# Reading a nanobody interface on a ClpX-type zinc-binding domain

The target is the ClpX-type ZB domain-containing protein from Bdellovibrionota.

Target sequence: MRTDLNELKNFLEYDFNKKMEFNPQYYKKAFARDLGISATALNEFLAGKRELSYKNINTVFRYINSRVHCSWCDRHKDNTKFLIQGPRNQYICNICVDKCNEIVRDYCR

Starting nanobody sequence: QVQLQESGGGLVQAGGSLRLSCAASGSSVSIASATWYRQAPGKQREWVATMNSRGNTFYASSVEGRFTLSRDNAKNTVYLQMNSLKPEDTAVYYCNLYKFGRDYWGQGTQVTVSS

A model of the two together, with the target as the first chain:
Amino acid sequence: MRTDLNELKNFLEYDFNKKMEFNPQYYKKAFARDLGISATALNEFLAGKRELSYKNINTVFRYINSRVHCSWCDRHKDNTKFLIQGPRNQYICNICVDKCNEIVRDYCR
Amino acid sequence: QVQLQESGGGLVQAGGSLRLSCAASGSSVSIASATWYRQAPGKQREWVATMNSRGNTFYASSVEGRFTLSRDNAKNTVYLQMNSLKPEDTAVYYCNLYKFGRDYWGQGTQVTVSS
């Protein structure tokens, strides 16, 4: 959907800005490399001048899905207070730990 | 602009069933994590159920076996099927979508279960 691509654009701008906060020398060409797409494709997509190809959309989705995230609720590390790593690189966030605690309380009644 | 609209609430007798809908506009539900919460008067908001982006579902122990989450991508809607309703299920039910680092919330739908 076109609205999903607008949300993707907004997320990519957010993610780039977060990386610049930690490293002011971080730049769009480096971000394009990290995403796995060309700088031209990234810059034109963010500027609204053209859409990403299907290949580039899939590559960007792989980048998003490869980020450390909660295996229960999909929240990325940046949207949680903490993640606890489990086996096979699975993680649980503080929000889902609280949900588990509610279940444990009910079970132990 | 993303908007969520919950519907399907109402008054039902104990033991009855309702199906809540969370219809999304401006965003697709197909790759989002969908969560239902509920809040009874004077209580804190309580987690009910989550369907993650891979389609795995998780339920609070109070609703496990009675409630079922599902997703219809063609209608861009998430459903909560609520069976064997109890008076303690009475609450305003809220839909949440998490997608691309952001949370989206609906305004809620009232469910009232009479004894």

All structures and binding effects here are computed rather than measured, and they could be wrong.

## CDR1 and CDR2 at the Ser71–Asp74 loop

Trial 1 takes the starting nanobody as the baseline; residues are numbered sequentially along each chain. Relative to the baseline, p.Ser33Gly with p.Asn52Arg is predicted to weaken the association with the target greatly. In the baseline, the binder's Ser33 (CDR1) hydrogen-bonds through its side chain to the backbone of target Cys73 and rests against Asp74, while Asn52 (CDR2) hydrogen-bonds in the same way to the backbone of Ser71. The double variant has no reliable predicted placement. Glycine has no side chain to replace serine's hydrogen bond, which probably contributes. The baseline stays.

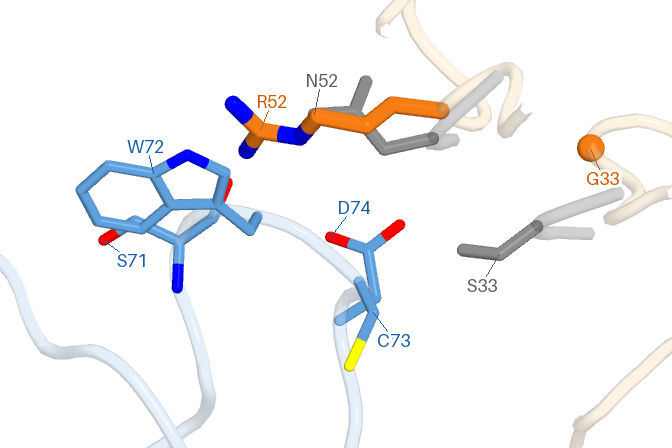
p.Ser33Gly and p.Asn52Arg laid onto the earlier design's pose, near target Ser71, Trp72, Cys73 and Asp74; old side chains are gray, new ones orange and target residues blue. Here and below, any dashes link polar atoms that lie close in one sampled model; only those that persist from model to model count as bonds in the text.

In trial 2, binding of the target by this binder after p.Ser27His and p.Asn52Gln is predicted to deteriorate badly. Ser27, in CDR1, hydrogen-bonds to target Glu7, and Asn52 again holds the Ser71 backbone. No trustworthy pose emerges for the variant. Glutamine keeps asparagine's amide but is longer, so size may matter at position 52, though histidine at 27 could equally be responsible. The baseline stays.

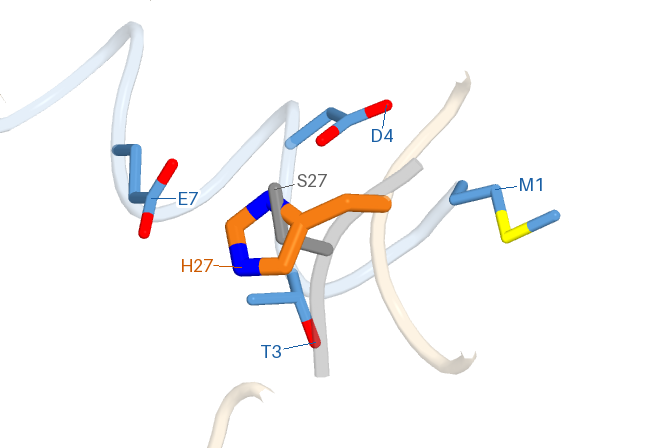
p.Ser27His beside target Met1, Thr3, Asp4 and Glu7.

Trial 3 turns to two other CDR2 residues. After p.Arg54Pro and p.Phe58Ile, the binder is predicted to bind more loosely, by a plain margin. Arg54 forms a salt bridge with target Asp74 and hydrogen-bonds to the backbone of Ser71; Phe58 lies against Trp72. The variant's pose is too uncertain to read. Proline carries no charge, so it cannot replace arginine's salt bridge, a likely part of the cost. The baseline is unchanged.

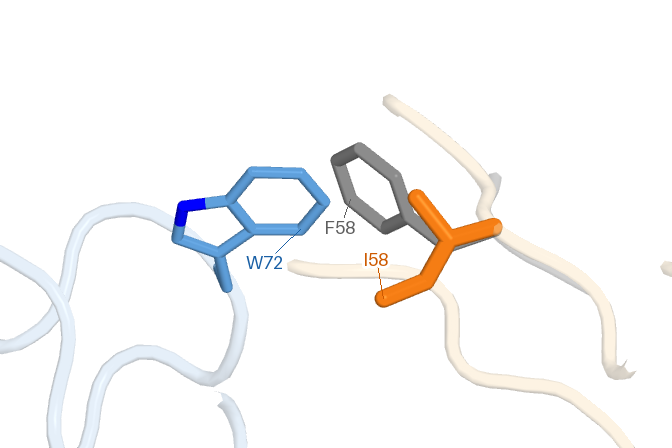
p.Phe58Ile beside target Trp72.

## The start of CDR1 and its neighbors

Following p.Gly26Glu and p.Tyr59Gly in trial 4, this binder is predicted to bind the target more tightly. Gly26, at the start of CDR1, only grazes target Thr3 and Glu7; Glu26 makes a backbone hydrogen bond to Thr3 and leans against it. Position 59, in CDR2, has only slight contact with Ile103 before and after. Elsewhere, Tyr98 loses a hydrogen bond to His76. The larger side chain at 26 plausibly helps by covering Thr3, but the swaps are not separated. Both carry forward, so the baseline now has Glu26 and Gly59.

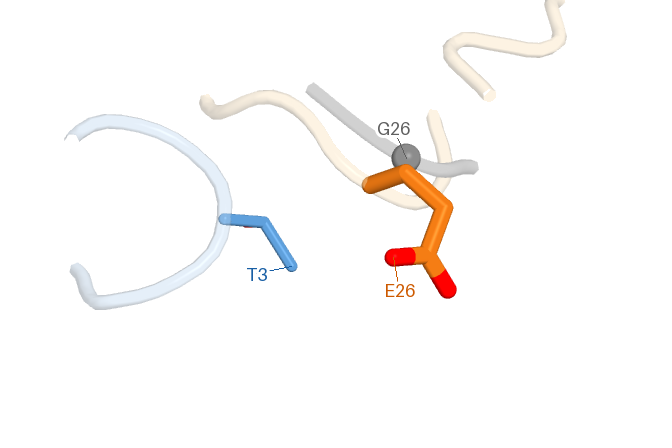
p.Gly26Glu beside target Thr3.

Trial 5 tests the same CDR1 position again. If p.Glu26Gly and p.Ser30Ile are engineered into this binder, the target is expected to find it a plainly looser partner. Gly26 keeps the backbone hydrogen bond to Thr3 but loses the side-chain contact. Position 30, also in CDR1, has no lasting target contact with either residue. Losing glutamate's bulk against Thr3 may explain part of the drop, although isoleucine could contribute indirectly. Glu26 and Ser30 remain.

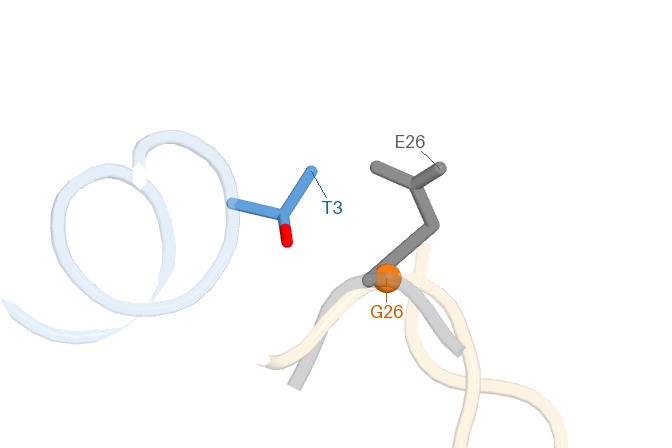
p.Glu26Gly beside target Thr3.

Trial 6 pairs CDR2 with CDR3. One would expect the p.Ser53Asn, p.Asp103Phe variant, compared with the baseline, to bind the target much more weakly. Ser53 bonds to target Asp74 through both its backbone and its side chain, and Asp103 forms a salt bridge with Arg75. The variant's arrangement cannot be predicted with confidence. Phenylalanine has no negative charge to offer Arg75, a probable reason for some of the loss. The baseline stays.

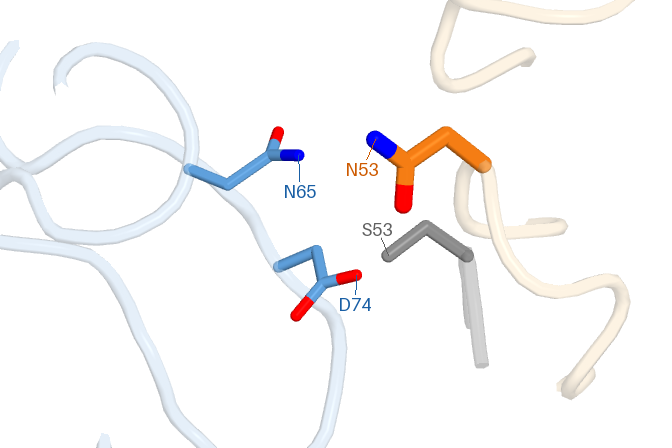
p.Ser53Asn beside target Asn65 and Asp74.

In trial 7, relative to the baseline, p.Glu26Gln with p.Tyr104His is not predicted to alter the association with the target appreciably. Gln26 has only a glancing contact with Thr3 and Glu7, without the backbone hydrogen bond seen with glutamate, whereas His104, in CDR3, keeps Tyr104's hydrogen bond to Glu7. Both replacements are polar, which may be enough at these two places. With no clear gain, Glu26 and Tyr104 stay in the baseline.

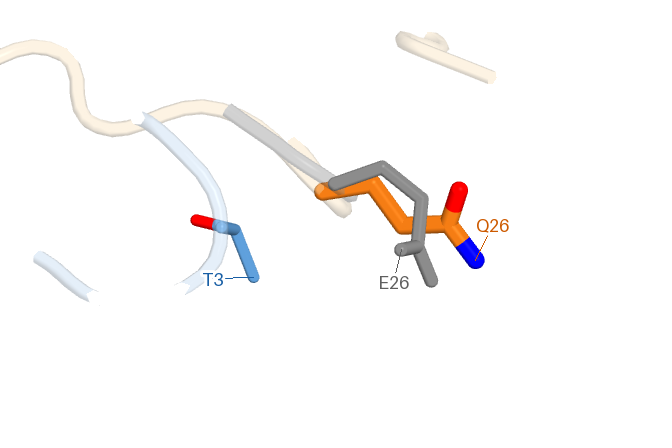
p.Glu26Gln beside target Thr3.

## CDR3, and the Trp72 contact of CDR2

Trial 8 changes two CDR3 aromatics. Binding of the target by this binder after p.Tyr98Leu and p.Phe100Met is predicted to deteriorate sharply. Tyr98 rests on target Asp74, Arg75 and Asn79, with hydrogen bonds to Asn79 and the His76 backbone. Phe100 sits among Glu7, Leu8, Phe11, Phe61 and Ile64. The model does not settle on a pose for the variant. Leucine lacks tyrosine's hydroxyl and both replacements lack a ring, so lost polarity and aromaticity are likely causes. The baseline stays.

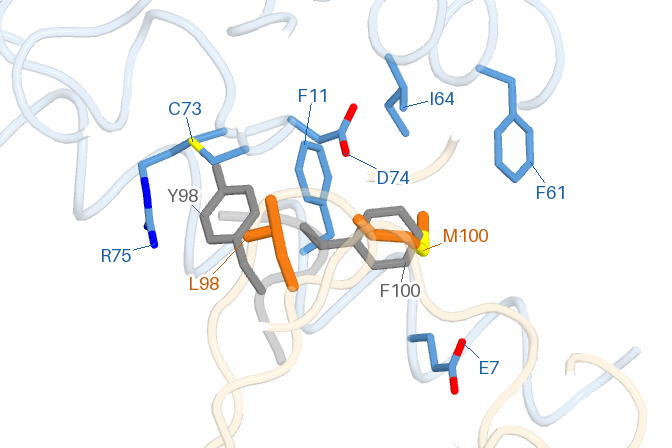
p.Tyr98Leu and p.Phe100Met near target Glu7, Phe11, Phe61, Ile64, Cys73, Asp74 and Arg75.

After p.Phe58Gln and p.Lys99Met in trial 9, the binder is predicted to bind far more loosely. Phe58 covers target Trp72, while Lys99, in CDR3, forms salt bridges with Asp4 and Glu7. The variant's contacts cannot be read reliably. Methionine is uncharged and cannot pair with those two acids, which fits the large drop, though glutamine at 58 may add to it. Neither swap is kept.

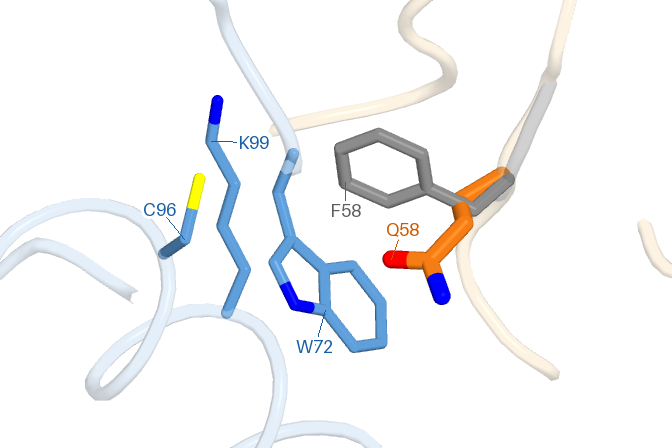
p.Phe58Gln laid onto the earlier design's pose, near target Trp72, Cys96 and Lys99.

Following p.Thr35Trp and p.Asn52Ile in trial 10, this binder is predicted to bind the target much less tightly. Thr35, in CDR1, makes slight contact with target Lys99, and Asn52 hydrogen-bonds to the backbones of Ser71 and Trp72. The variant yields no dependable pose. Isoleucine's side chain cannot hydrogen-bond, so it probably leaves those backbone groups unsatisfied; the much bulkier tryptophan is a second suspect. The baseline stays.

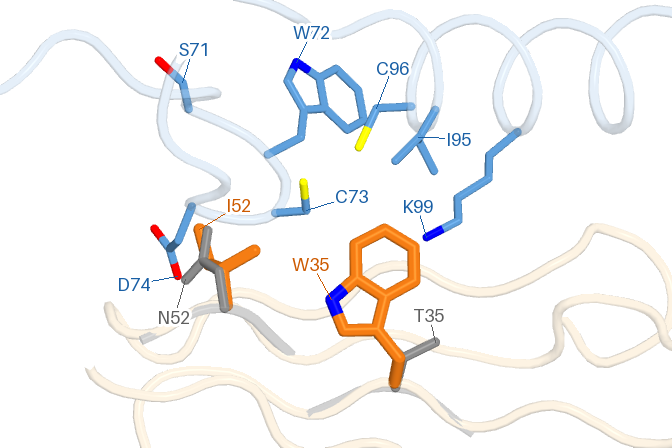
p.Thr35Trp and p.Asn52Ile laid onto the earlier design's pose, near target Ser71, Trp72, Cys73, Asp74, Ile95, Cys96 and Lys99.

Trial 11 revisits positions 26 and 99. If p.Glu26Arg and p.Lys99His are engineered into this binder, the target is expected to find it a much looser partner. Arg26 still touches Thr3 but loses the backbone hydrogen bond, and His99 holds no lasting contact where Lys99 bridged Asp4 and Glu7. Tyr98 gains a hydrogen bond to His76. Histidine is shorter and less reliably charged than lysine, a likely reason for the lost salt bridges. Glu26 and Lys99 remain.

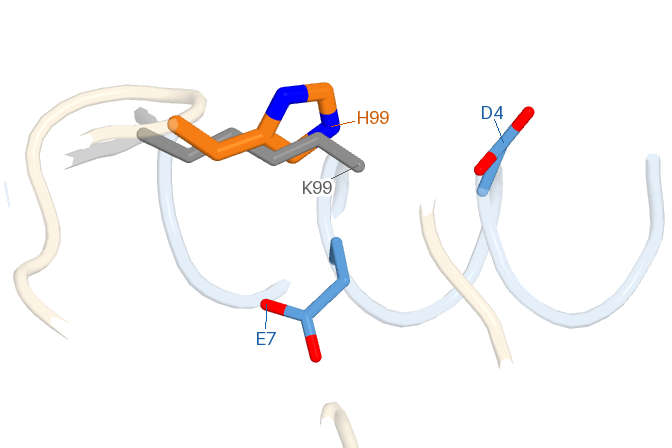
p.Lys99His beside target Asp4 and Glu7.

Trial 12 makes two conservative changes. One would expect the p.Ser53Thr, p.Asp103Glu variant, compared with the baseline, to bind the target more weakly, by a plain margin. Yet Thr53 keeps both hydrogen bonds to Asp74 and adds contact with it, and Glu103 keeps the salt bridge to Arg75. The one listed loss is Phe100's contact with Ile64, which hardly accounts for the result. The baseline stays.

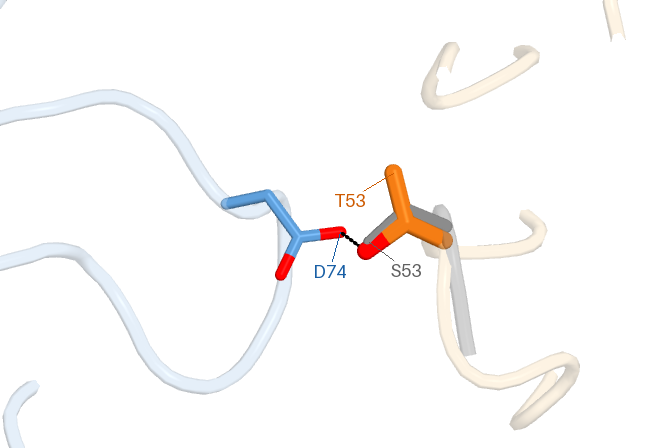
p.Ser53Thr beside target Asp74.

## The tip of CDR3

In trial 13, relative to the baseline, p.Ser53Arg with p.Gly101Tyr is predicted to strengthen the association with the target. Arg53 adds a salt bridge with target Asp74 and a hydrogen bond to Asn65, while keeping the backbone bond to Asp74. In CDR3, Gly101 only brushes His76 and Asn79; Tyr101 lies against Phe11, Tyr14 and His76 and hydrogen-bonds to His76. New charge pairing and new aromatic contact both plausibly help, in unknown shares. The baseline now carries Arg53 and Tyr101.

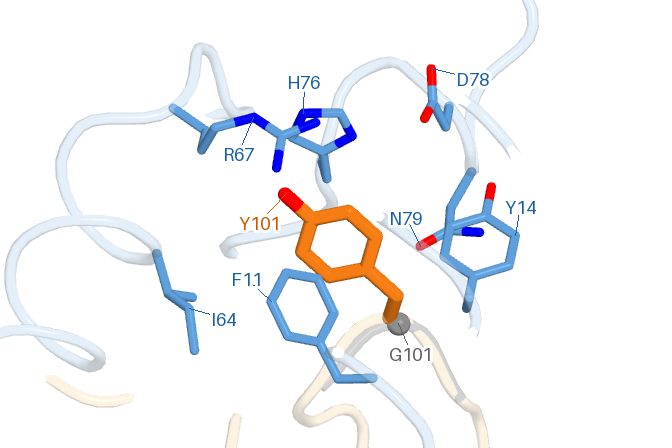
p.Gly101Tyr near target Phe11, Tyr14, Ile64, Arg67, His76, Asp78 and Asn79.

In trial 14, binding of the target by this binder after p.Tyr101Ala and p.Tyr104Ser is predicted to deteriorate greatly. Ala101 keeps only the contact with Phe11, and Ser104 loses Tyr104's hydrogen bond to Glu7. Lys99 also stops resting on Glu7. Alanine is too small to cover what tyrosine covered, the likeliest reason, though the two swaps are not separated. Both tyrosines stay.

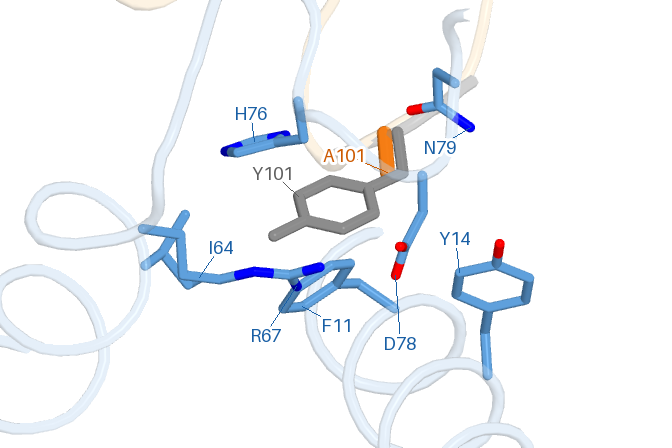
p.Tyr101Ala near target Phe11, Tyr14, Ile64, Arg67, His76, Asp78 and Asn79.

After p.Ser27Asn and p.Phe58Asp in trial 15, the binder is predicted to bind far more loosely. Ser27 hydrogen-bonds to target Glu7, and Phe58 now lies against both Trp72 and Cys96. The variant has no pose worth interpreting. Aspartate is small and charged, a poor substitute for an aromatic ring against Trp72, which may explain much of the loss. The baseline stays.

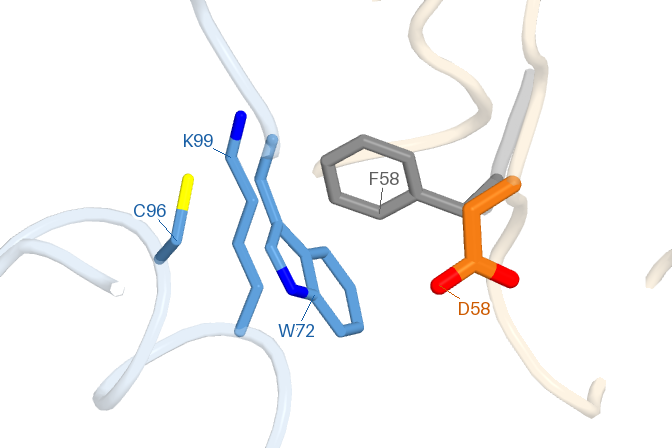
p.Phe58Asp near target Trp72, Cys96 and Lys99.

## CDR2 against Trp72, and CDR3 beside it

Following p.Thr50Ala and p.Phe58Tyr in trial 16, this binder is predicted to bind the target less tightly, by a plain margin. Tyr58 stays on Trp72 and hydrogen-bonds to its backbone, but leaves Cys96. Position 50, in CDR2, grazes Lys99 either way. Trp47 and Asn96 gain hydrogen bonds to Glu102 and Arg75, while Trp47 loses contact with Ile103 and Asn52 its bond to the Trp72 backbone. These mixed changes do not explain the result clearly. Thr50 and Phe58 remain.

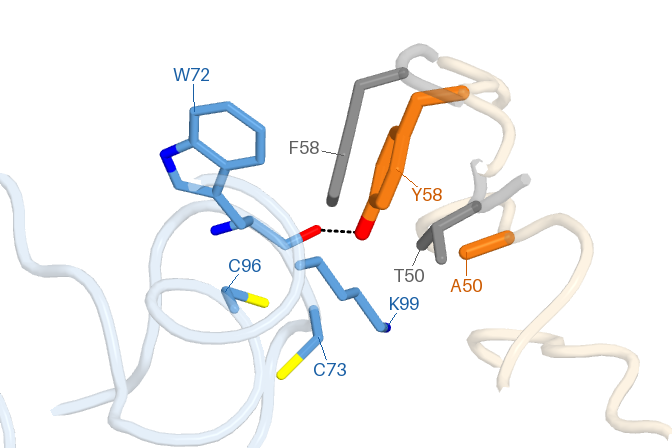
p.Thr50Ala and p.Phe58Tyr near target Trp72, Cys73, Cys96 and Lys99.

If p.Phe58Leu and p.Tyr98Ala are engineered into this binder in trial 17, the target is expected to find it a much looser partner. Phe58 covers Trp72 and Cys96; Tyr98 covers Asp74, Arg75 and Asn79 and hydrogen-bonds to Asn79 and the His76 backbone. The variant's pose is unresolved. Alanine can supply neither tyrosine's ring nor its hydroxyl, a probable cause, with leucine at 58 possibly adding to it. The baseline stays.

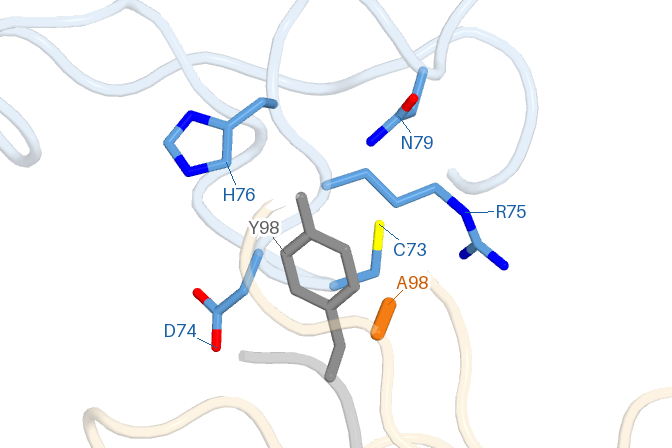
p.Tyr98Ala near target Cys73, Asp74, Arg75, His76 and Asn79.

In trial 18, one would expect the p.Asn96Lys, p.Tyr101Leu variant, compared with the baseline, to bind the target much more weakly. Asn96, in CDR3, lightly touches target Arg75, and Tyr101 holds Phe11, Tyr14 and His76. No settled pose is predicted. Lysine brings a positive charge towards positive Arg75, and that repulsion may contribute, as may the loss of tyrosine's ring. Neither swap is kept.

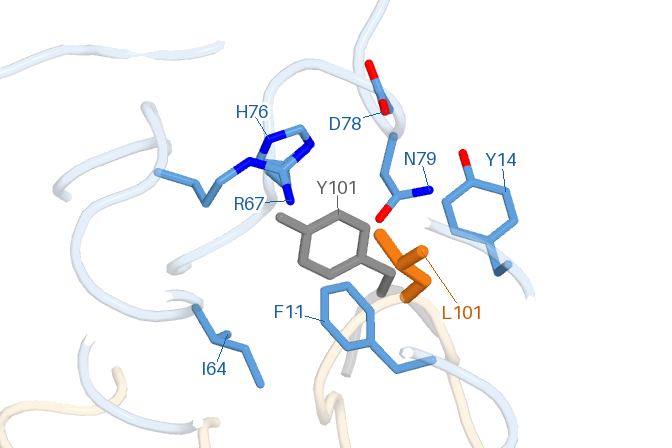
p.Tyr101Leu laid onto the earlier design's pose, near target Phe11, Tyr14, Ile64, Arg67, His76, Asp78 and Asn79.

In trial 19, relative to the baseline, p.Ile31Trp with p.Arg102Phe is predicted to strengthen the association with the target. Trp31, in CDR1, lies on Phe61, where Ile31 made only slight contact. Phe102, in CDR3, covers Asn10, Phe11 and Tyr14, where Arg102 barely reached Asn10. Tyr101 trades its hydrogen bond to His76 for one to Asp78, Tyr98 regains one to His76, and Tyr104 loses its bond to Glu7. Added aromatic surface against aromatic target residues is the likely gain, shared in unknown proportion. Both swaps carry forward.

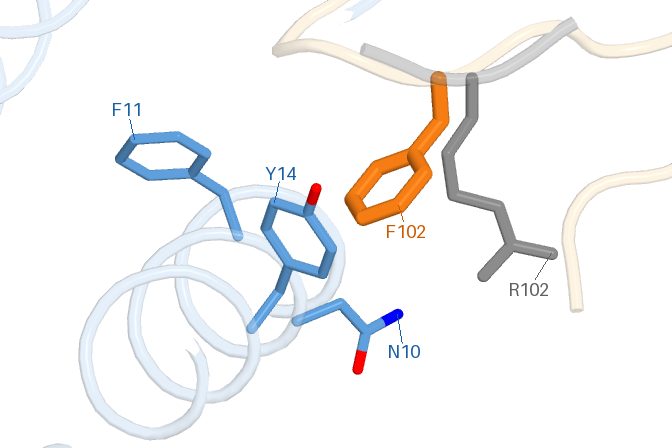
p.Arg102Phe beside target Asn10, Phe11 and Tyr14.

This last variant is the overall best. It carries Glu26, Trp31, Arg53, Gly59, Tyr101 and Phe102, and is predicted to bind far better than the start, with moderate confidence in its interface.

Final nanobody sequence: QVQLQESGGGLVQAGGSLRLSCAASESSVSWASATWYRQAPGKQREWVATMNRRGNTFGASSVEGRFTLSRDNAKNTVYLQMNSLKPEDTAVYYCNLYKFYFDYWGQGTQVTVSS

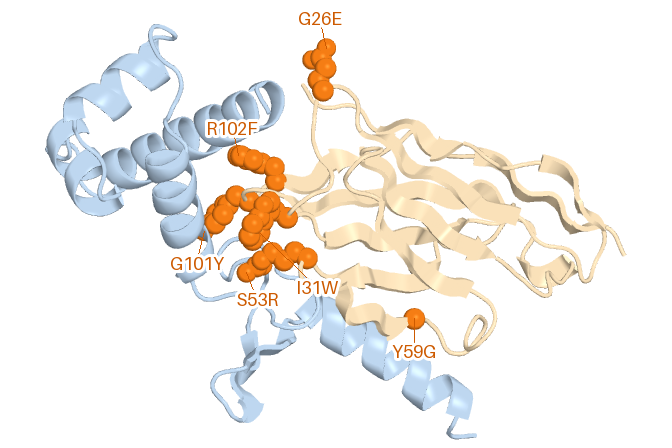
The whole final complex, with the target pale blue, the binder pale orange and the side chains that differ from the start shown as orange spheres.

## What this target wants from a binder

The predictions favor aromatic side chains in CDR3. Tyr98 and Phe100 cover much of the site, and Tyr101 and Phe102 extend that cover over Phe11 and Tyr14. At 101, alanine and leucine both accompany large predicted losses. In CDR2, Phe58 is favored against Trp72: isoleucine, glutamine, aspartate, leucine and even tyrosine all appear in variants predicted to be weaker, though always with a second swap.

Charge matters at the edges. Lys99 suits acidic Asp4 and Glu7, and neither methionine nor histidine replaces it well in the predictions. Asp103 suits Arg75; glutamate keeps that salt bridge, yet its variant is still predicted to be weaker. Arg53 pairs with Asp74 in a variant with a predicted gain.

Small polar residues are favored at Ser27, Ser33 and Asn52, which hydrogen-bond to the target; arginine, glutamine and isoleucine at 52 all accompany large predicted losses. Position 26 is less clear: glutamate appears in a predicted gain, but glutamine is expected to do about as well.

The predictions therefore advise against shrinking the CDR3 aromatics, removing the charge at 99 or 103, or replacing Asn52. Because every trial changes two residues, each lesson about a single position remains provisional.